# Reshaping a minibinder against Regulator of G-protein signaling 1

An asparagine sits in a loop at the middle of this site on Regulator of G-protein signaling 1, from Phasianidae, offering hydrogen bonds through both side chain and backbone. Around it lie several acidic residues, a few arginines and some hydrophobic surface.

Target sequence, possibly one domain of the protein: MLVAGGQGVFREFLKSEFSEENIEFWLACEDYKKTKADHLHGKAERIYEEFVQSDAIKQINIDHQMREATAKRAQDPTHTSFDEAQRTVYILMERDSYPRFLKSKTYLNLLNQLQTNNSK

Starting binder, a helical protein of 89 residues: GVEEFLLNVRFYARYYVRQVERAGGSPKLIEIAKKRVIRDLVQQANMYVDDGKVTEEEVERLFRRVAEEIGLFAEIVEEVIEAFREYRQ

Structure prediction before any mutation:
Amino acid sequence: MLVAGGQGVFREFLKSEFSEENIEFWLACEDYKKTKADHLHGKAERIYEEFVQSDAIKQINIDHQMREATAKRAQDPTHTSFDEAQRTVYILMERDSYPRFLKSKTYLNLLNQLQTNNSK
Amino acid sequence: GVEEFLLNVRFYARYYVRQVERAGGSPKLIEIAKKRVIRDLVQQANMYVDDGKVTEEEVERLFRRVAEEIGLFAEIVEEVIEAFREYRQ
């Protein structure tokens, strides 16, 4: 689970592994769900181009089948067009990146900072 | 399955080719592209194995099979395989 209060530190960890695109996509999908219907198509196009297409600069790590399905859903977008891709990326982070984060110096430094602050 | 994973390996191998082309000869950008492709392929391979969709032996065979198809991927395929093996330990 990605908790909003811890996103910044986890995002910095992902940046150190060159994998911040997954959390950036996840956050963009959260914002997309809140988008008004008349802005949906434009935002869907930007999300697709930035994260999903074959040559995307911030290409997310989803498999070929999910990528094709997401591409089709982005062509005629609804508020749920990215939900399956978002869930897939969340599962990947939860199973792969997050366990490594909890063992990382980035996380241990955060715990040390919180422990120092709490002792005051 | 095997068929699904093979399509994924081809996708990432071709993505690597395009990133190398976009790098314009920059060793730094090529190294970044290599590290990213290795990371992504190992992550997907691990997910497929954990989900029972392929075996570890099938993963390595499919990596080598795509290396026969795509010459730039052949240059990094042994690093991909080594990284996958280390991940699985």

All structures and binding outcomes here come from computation, not measurement.

The asparagine is the target's N61. The binder's first helix runs along the target from S54 to R67, while its second reaches E17 through E21, N61 itself, and L92 through D96. Each round makes replacements in the incumbent, the best design so far, and is judged against it. Replacements are always in the binder.

## Round 1: L7K + R36E

Binder L7, in helix 1, rests against target H64, and R36, in helix 2, forms a salt bridge with target E21. With both replaced, predicted affinity is far lower. The variant has no reliable pose. Glutamate facing E21 probably turns attraction into repulsion, but the lysine may share the blame.

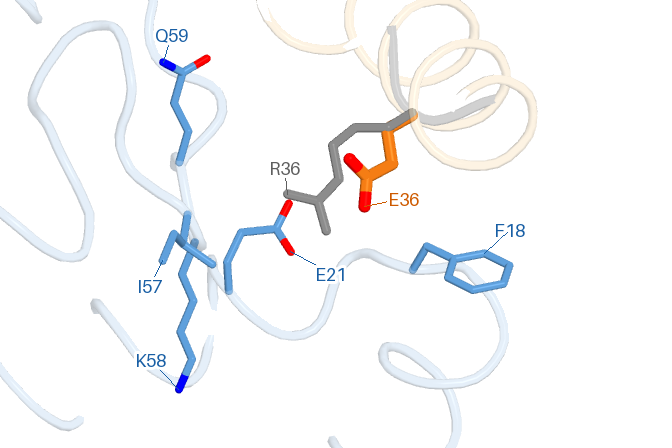
R36E, laid onto the earlier pose, near target F18, E21 and Q59, with the old side chain gray, the new one orange and target residues blue. Dashes in these pictures mark polar contacts in a single prediction; the discussion ignores those that don't recur across predictions.

## Round 2: N8K + Q44L

In helix 1, N8 touches target D63 and H64 and hydrogen-bonds to the H64 backbone. In helix 2, Q44 bonds to the side chain and backbone of target N61 and touches D63. Predicted binding is sharply reduced, with no dependable pose. Leucine cannot make glutamine's bonds and lysine may be too long, though their effects cannot be separated.

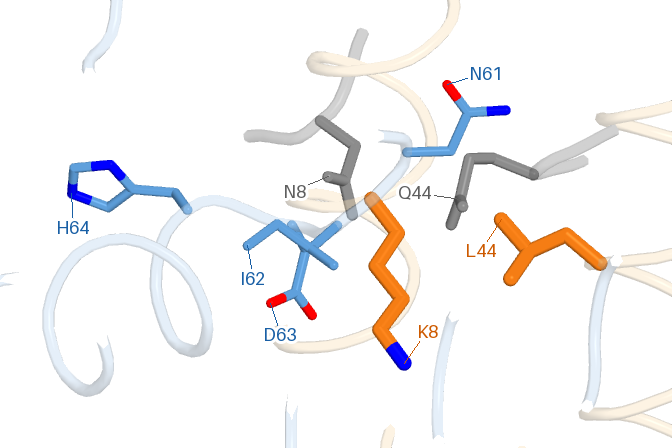
N8K + Q44L beside target N61, I62, D63 and H64.

## Round 3: Q44E

This replacement keeps the shape of the glutamine that bonds to target N61 but makes it an acid. Predicted affinity is much lower, and the binder's placement becomes uncertain. Glutamate lacks the amide's hydrogen-bond donor and would bring negative charge near target D63, and both probably hurt.

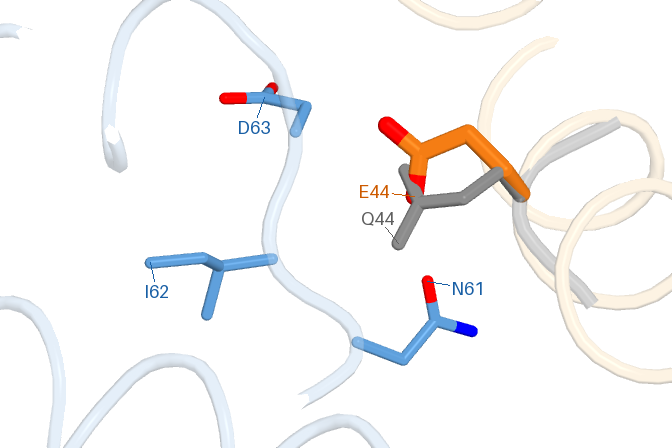
Q44E, laid onto the earlier pose, with target N61, I62 and D63.

## Round 4: M47E

M47, in helix 2, lies against target L92 and R95. Glutamate here leaves predicted binding greatly reduced, without a trustworthy pose. An acid might seem a good partner for R95, but methionine's nonpolar chain likely matters more, since covering leucine with a charged group costs that group its water.

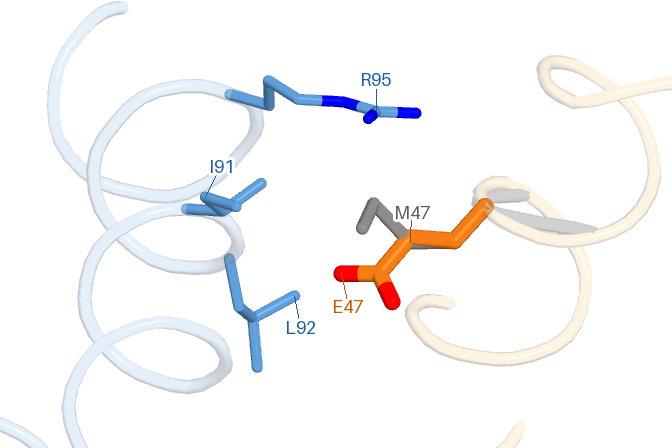
M47E, laid onto the earlier pose, with target I91, L92 and R95.

## Round 5: Q44V

Valine puts a short, branched side chain where glutamine reaches target N61 and D63. Predicted affinity is lower, and no convincing pose emerges. The likely cost is the hydrogen bonding to N61, which a hydrocarbon cannot supply.

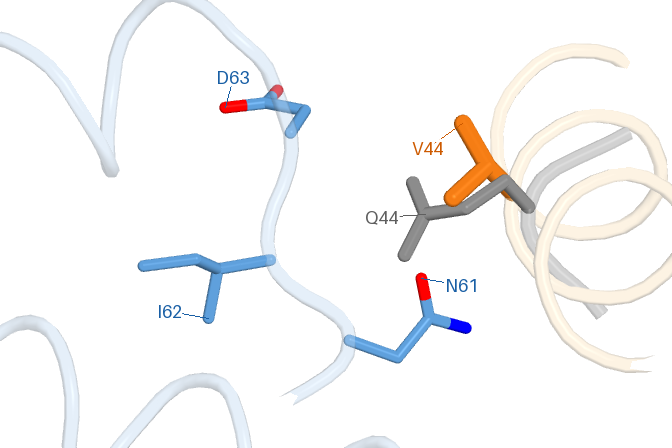
Q44V next to target N61, I62 and D63.

## Round 6: Q44A

Alanine trims the same partner of target N61 to a methyl group. Predicted binding is reduced, again with an uncertain pose. Alanine suits helices and is unlikely to clash, so the missing contacts seem to be the cause. Both small side chains cost less than glutamate, suggesting that negative charge adds its own penalty.

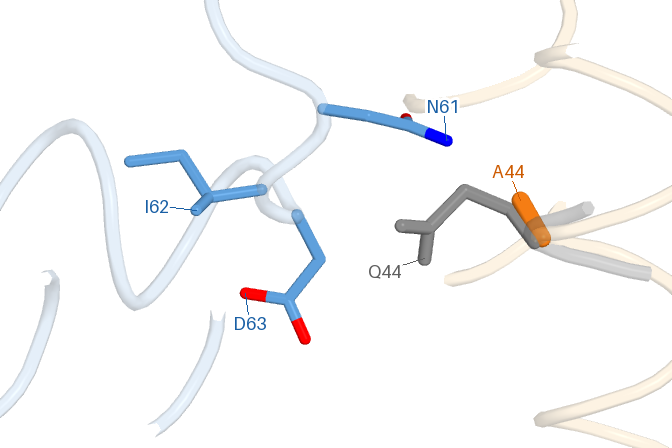
Q44A alongside target N61, I62 and D63.

## Round 7: Q43D

From helix 2, Q43 hydrogen-bonds to target N61 and D96 and leans on L92. With aspartate, predicted affinity is far lower and no pose can be trusted. The shorter side chain probably cannot span N61 and D96, and it would confront D96 with a like charge.

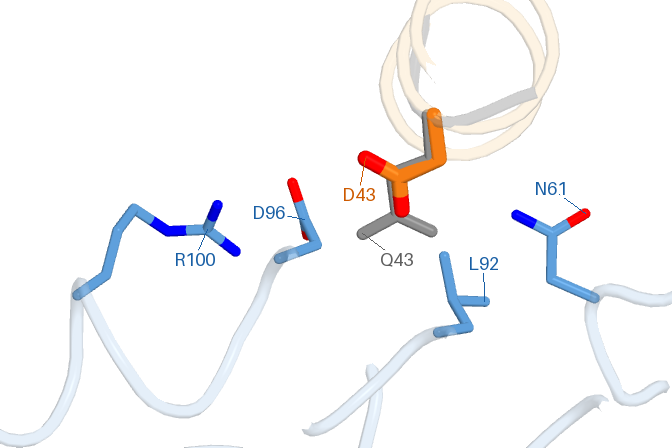
Q43D, laid onto the earlier pose, among target N61, L92, D96 and R100.

## Round 8: I32H + Q44R

I32, in helix 2, has no lasting contact with the target, while Q44 holds its bonds to target N61. Predicted binding is greatly improved, and this variant becomes the incumbent.

H32 now meets target F18. R44 keeps both kinds of bond to N61 and lies against target I62 and D63. Elsewhere, binder Y12 gains a bond to target R67, and binder Y48 loses one to D63. A long, positive hydrogen-bond donor plausibly suits position 44, and histidine adds a ring beside F18, but neither replacement can be credited alone.

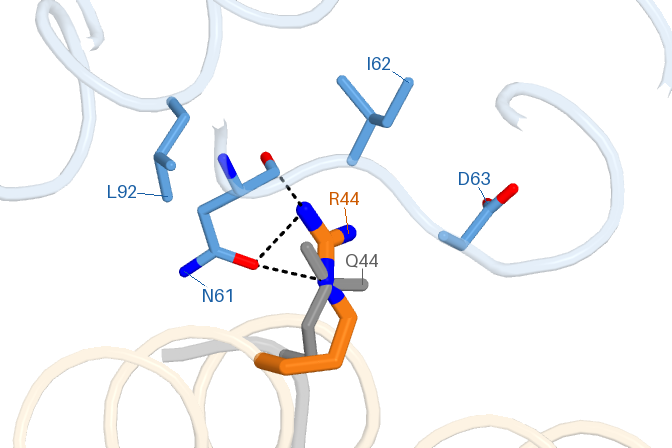
Q44R with target N61, I62, D63 and L92.

## Round 9: N8R

In the incumbent, N8 touches target D63 and bonds to the backbone of target H64. Arginine makes predicted affinity much lower and leaves no reliable pose. Despite the nearby acid, this spot seems to need a compact polar group, which would also fit the lysine of round 2.

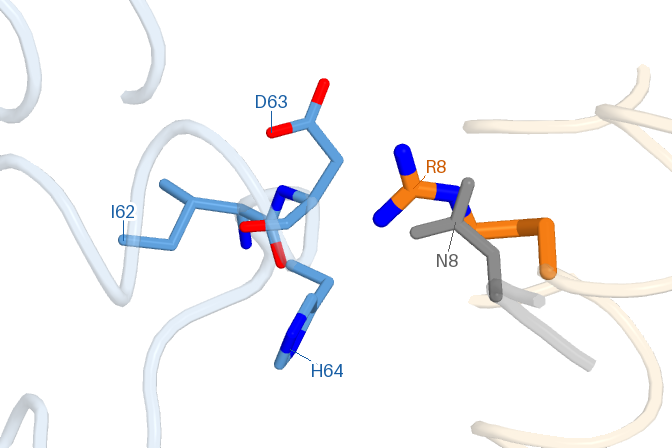
N8R beside target I62, D63 and H64.

## Round 10: R22K

R22, in helix 1, lies against target D55 and bonds to its backbone. Predicted binding is reduced by the switch to lysine. K22 only grazes D55, and binder Y12 loses its bond to target R67, although some other contacts appear. Charge is conserved, so arginine's reach and broad hydrogen-bonding tip probably make the difference.

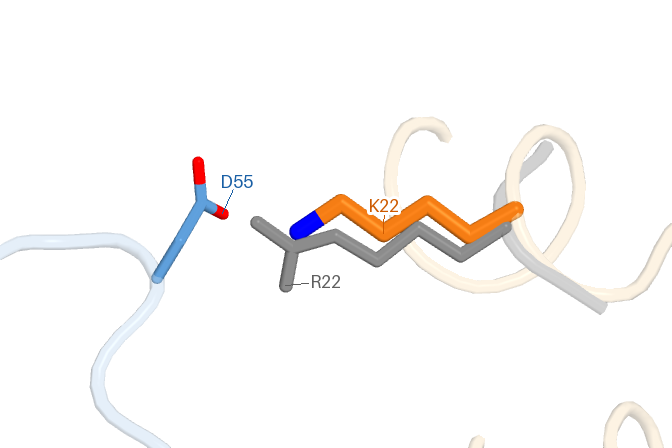
R22K and target D55, with the old binder laid onto the new pose.

## Round 11: Y15R

Y15, in helix 1, rests on target Q59 and bonds to the backbone of target A56 and I57. Predicted affinity is higher with arginine, so the replacement joins the incumbent.

R15 bonds to Q59, while binder R18 settles against target D55 and binder Q43 regains contact with target L92. Some contacts with target F18 disappear. The gain may owe more to removing the tyrosine and letting neighbours adjust than to arginine's own bond.

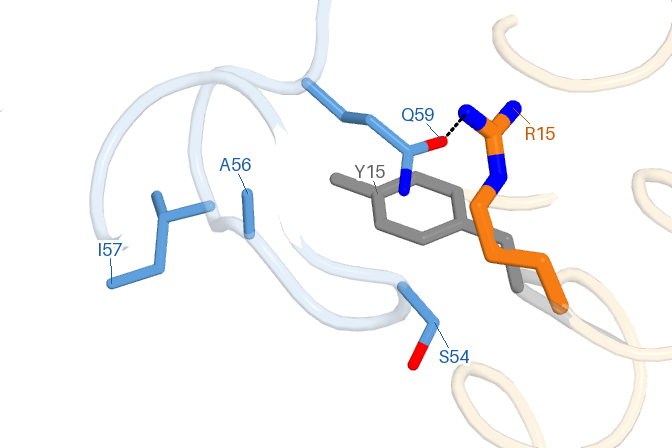
Y15R near target S54, A56, I57 and Q59.

## Round 12: F11M

The ring of F11, in helix 1, sits against target S54, Q59 and R67. Methionine leaves predicted binding strongly reduced. It keeps R67 but trades S54 and Q59 for target D63 and H64, and binder L7 loses touch with H64. Hydrophobicity alone appears insufficient, as a flexible chain does not reproduce the ring's flat surface.

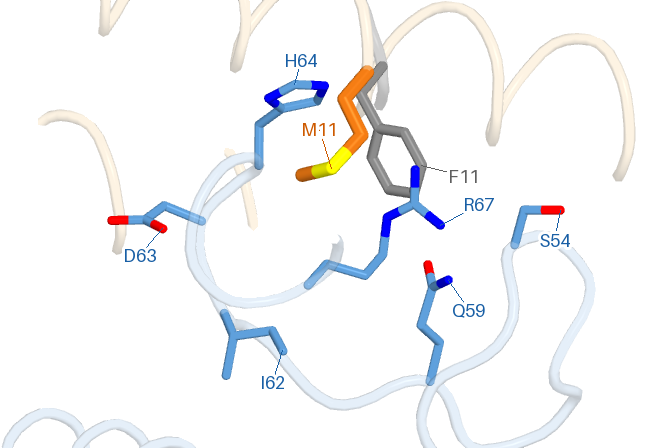
F11M among target S54, Q59, D63, H64 and R67.

## Round 13: F11S

Serine removes the ring that spans target S54, Q59 and R67. Predicted affinity is far lower. S11 makes no persistent contact and, as with methionine, binder Y12 loses its bond to R67. The ring likely both fills this space and helps position its neighbour.

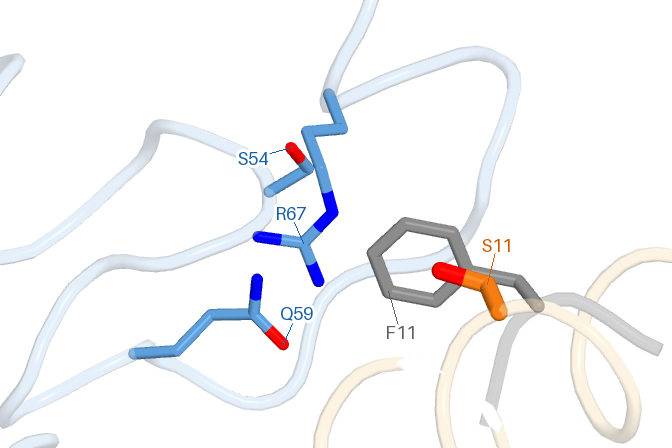
F11S facing target S54, Q59 and R67.

## Round 14: D40K

D40, in helix 2, touches target N61 and bonds to it through its own backbone, but sits near the like charge of target E21. With lysine, predicted binding is improved, giving a new incumbent.

K40 retains the N61 contacts, forms a salt bridge with E21, and both touches target Q59 and bonds to its backbone. Binder R15 shifts its bonds to the backbone of target S54 and A56. Turning repulsion into attraction is the likeliest explanation.

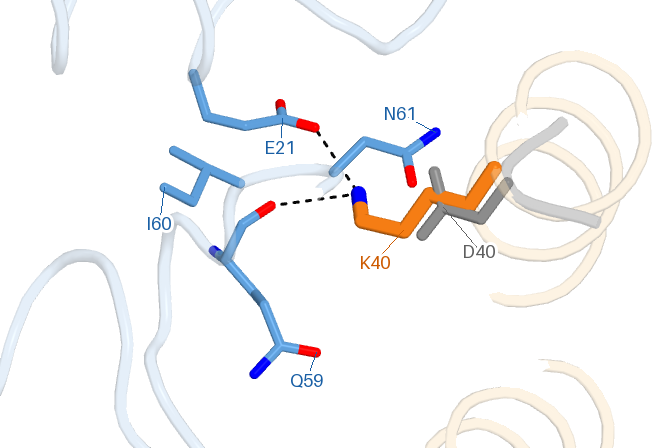
D40K with target E21, Q59, I60 and N61.

## Round 15: R15G

R15 now bonds to the backbone of target S54 and A56 and rests on Q59. Without that side chain, predicted binding is essentially unchanged, and the incumbent stays. G15 makes no lasting contact, though binder R22 picks up a bond to the backbone of target D55. Either neighbours compensate or arginine's contacts contribute little, so a visible hydrogen bond need not be a valuable one.

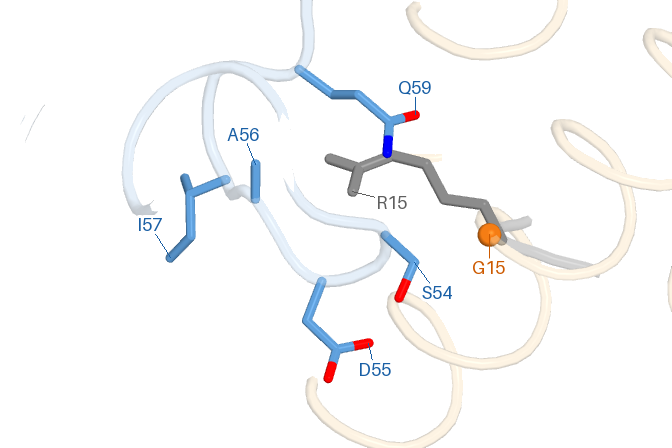
R15G beside target S54, D55, A56 and Q59.

## Round 16: R36V + R39Y

R36 forms salt bridges with target E20 and E21, touches target F18 and bonds to its backbone. One helical turn along, R39 touches target E17 and bonds to its backbone, though near the like charge of target R100. Predicted affinity is much lower for the pair. V36 still touches F18 and Y39 still touches E17, but their polar bonds are gone. Removing two positive charges from this acidic patch is probably costly.

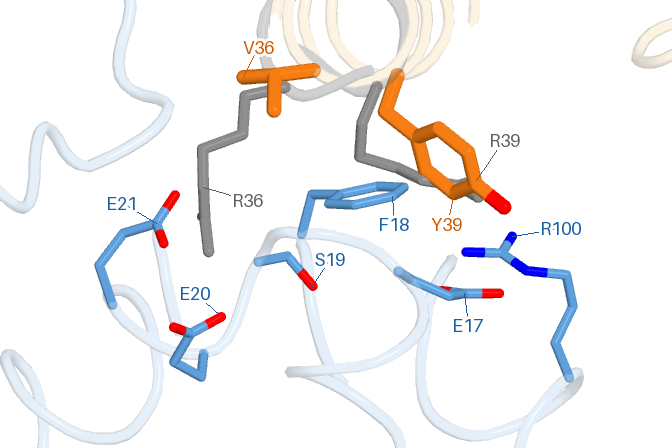
R36V + R39Y near target E17, F18, E20, E21 and R100.

## Round 17: R39Y

This time only R39, the partner of target E17, is replaced. Predicted binding is reduced, though less than with the pair. Y39 stays against E17 without the backbone bond, and binder R44 loses a bond to target N61. Arginine's hydrogen bonding seems to outweigh any repulsion from target R100, and the comparison suggests that R36V added its own cost.

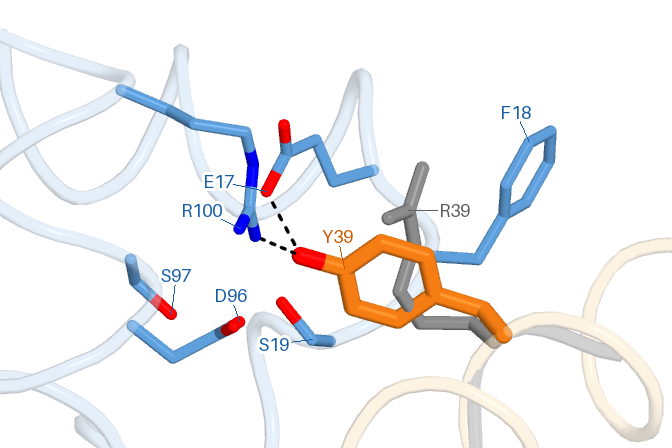
R39Y with target E17, F18, D96 and R100.

## Round 18: E4R + R15K

E4, early in helix 1, lies near the like charge of target D63, and R15 contacts target S54, A56 and Q59. Predicted affinity is about the same, so neither replacement is kept. R4 bonds to target Q65, K15 preserves arginine's contacts and adds a bond to Q59, and binder R44 gains a salt bridge with D63. Binder Y12 loses its bond to the backbone of target I62. The contacts do not explain why these gains bring no benefit.

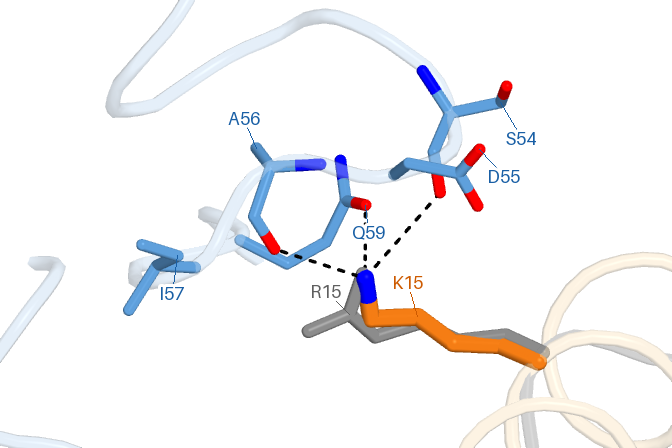
R15K near target S54, A56, I57 and Q59.

## Round 19: R36D

Aspartate takes the place of the arginine that engages target F18, E20 and E21. Predicted binding is heavily reduced. D36 loses those contacts and sits near E21 with a like charge. This single replacement supports the reading of rounds 1 and 16, that position 36 favors a long, positive side chain.

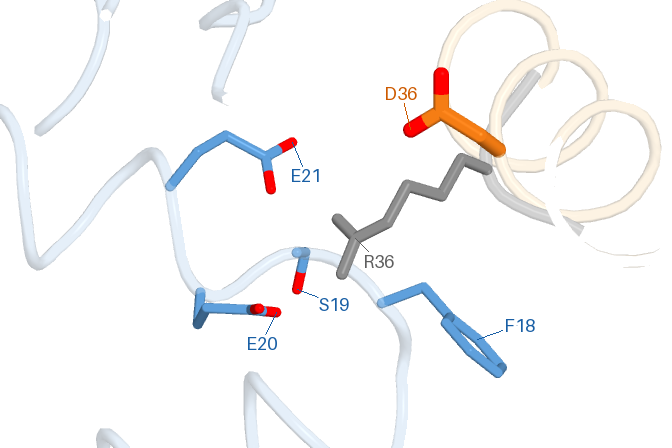
R36D facing target F18, S19, E20 and E21.

## The resulting design

The best design is the incumbent from round 14, carrying Y15R + I32H + D40K + Q44R. Its predicted affinity is far higher than the starting design's, and its interface is modelled with confidence.

Its sequence: GVEEFLLNVRFYARRYVRQVERAGGSPKLIEHAKKRVIRKLVQRANMYVDDGKVTEEEVERLFRRVAEEIGLFAEIVEEVIEAFREYRQ

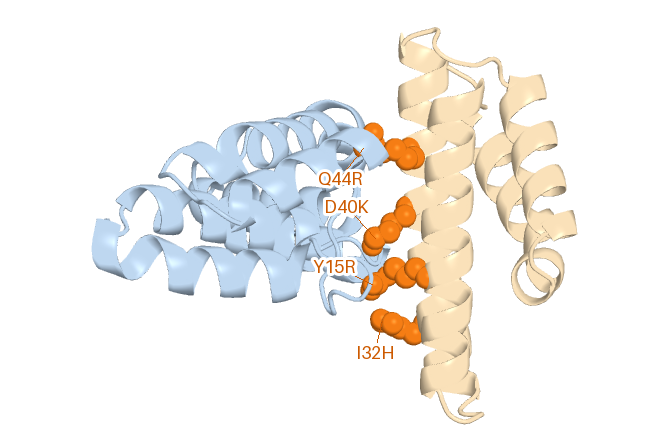
The whole final complex, with the target pale blue, the binder pale orange and side chains that differ from the start as orange spheres.

## What the target wants

The predictions favor long hydrogen-bond donors on helix 2. Around target N61, that means glutamine at binder position 43 and glutamine or arginine at 44, with arginine tested only alongside H32. Facing target E17 through E21, they favor positive charge from the binder's R36, R39 and K40. Binder M47 supplies a nonpolar contact with target L92.

On helix 1, they favor the aromatic F11 against target S54, Q59 and R67, the compact N8 beside target H64, and arginine over lysine at position 22, near target D55. Position 15 tolerates very different side chains, although arginine is preferred to tyrosine. The binder's Y12, R18, D51 and Y87 also make contacts, but their importance is untested.

The predictions argue against acids at binder positions 36, 40, 43, 44 and 47, nonpolar side chains at 44, long basic ones at 8, and losing the ring at 11. Positive charge appears most useful where it has room to reach a target acid while preserving the hydrogen bonds around it.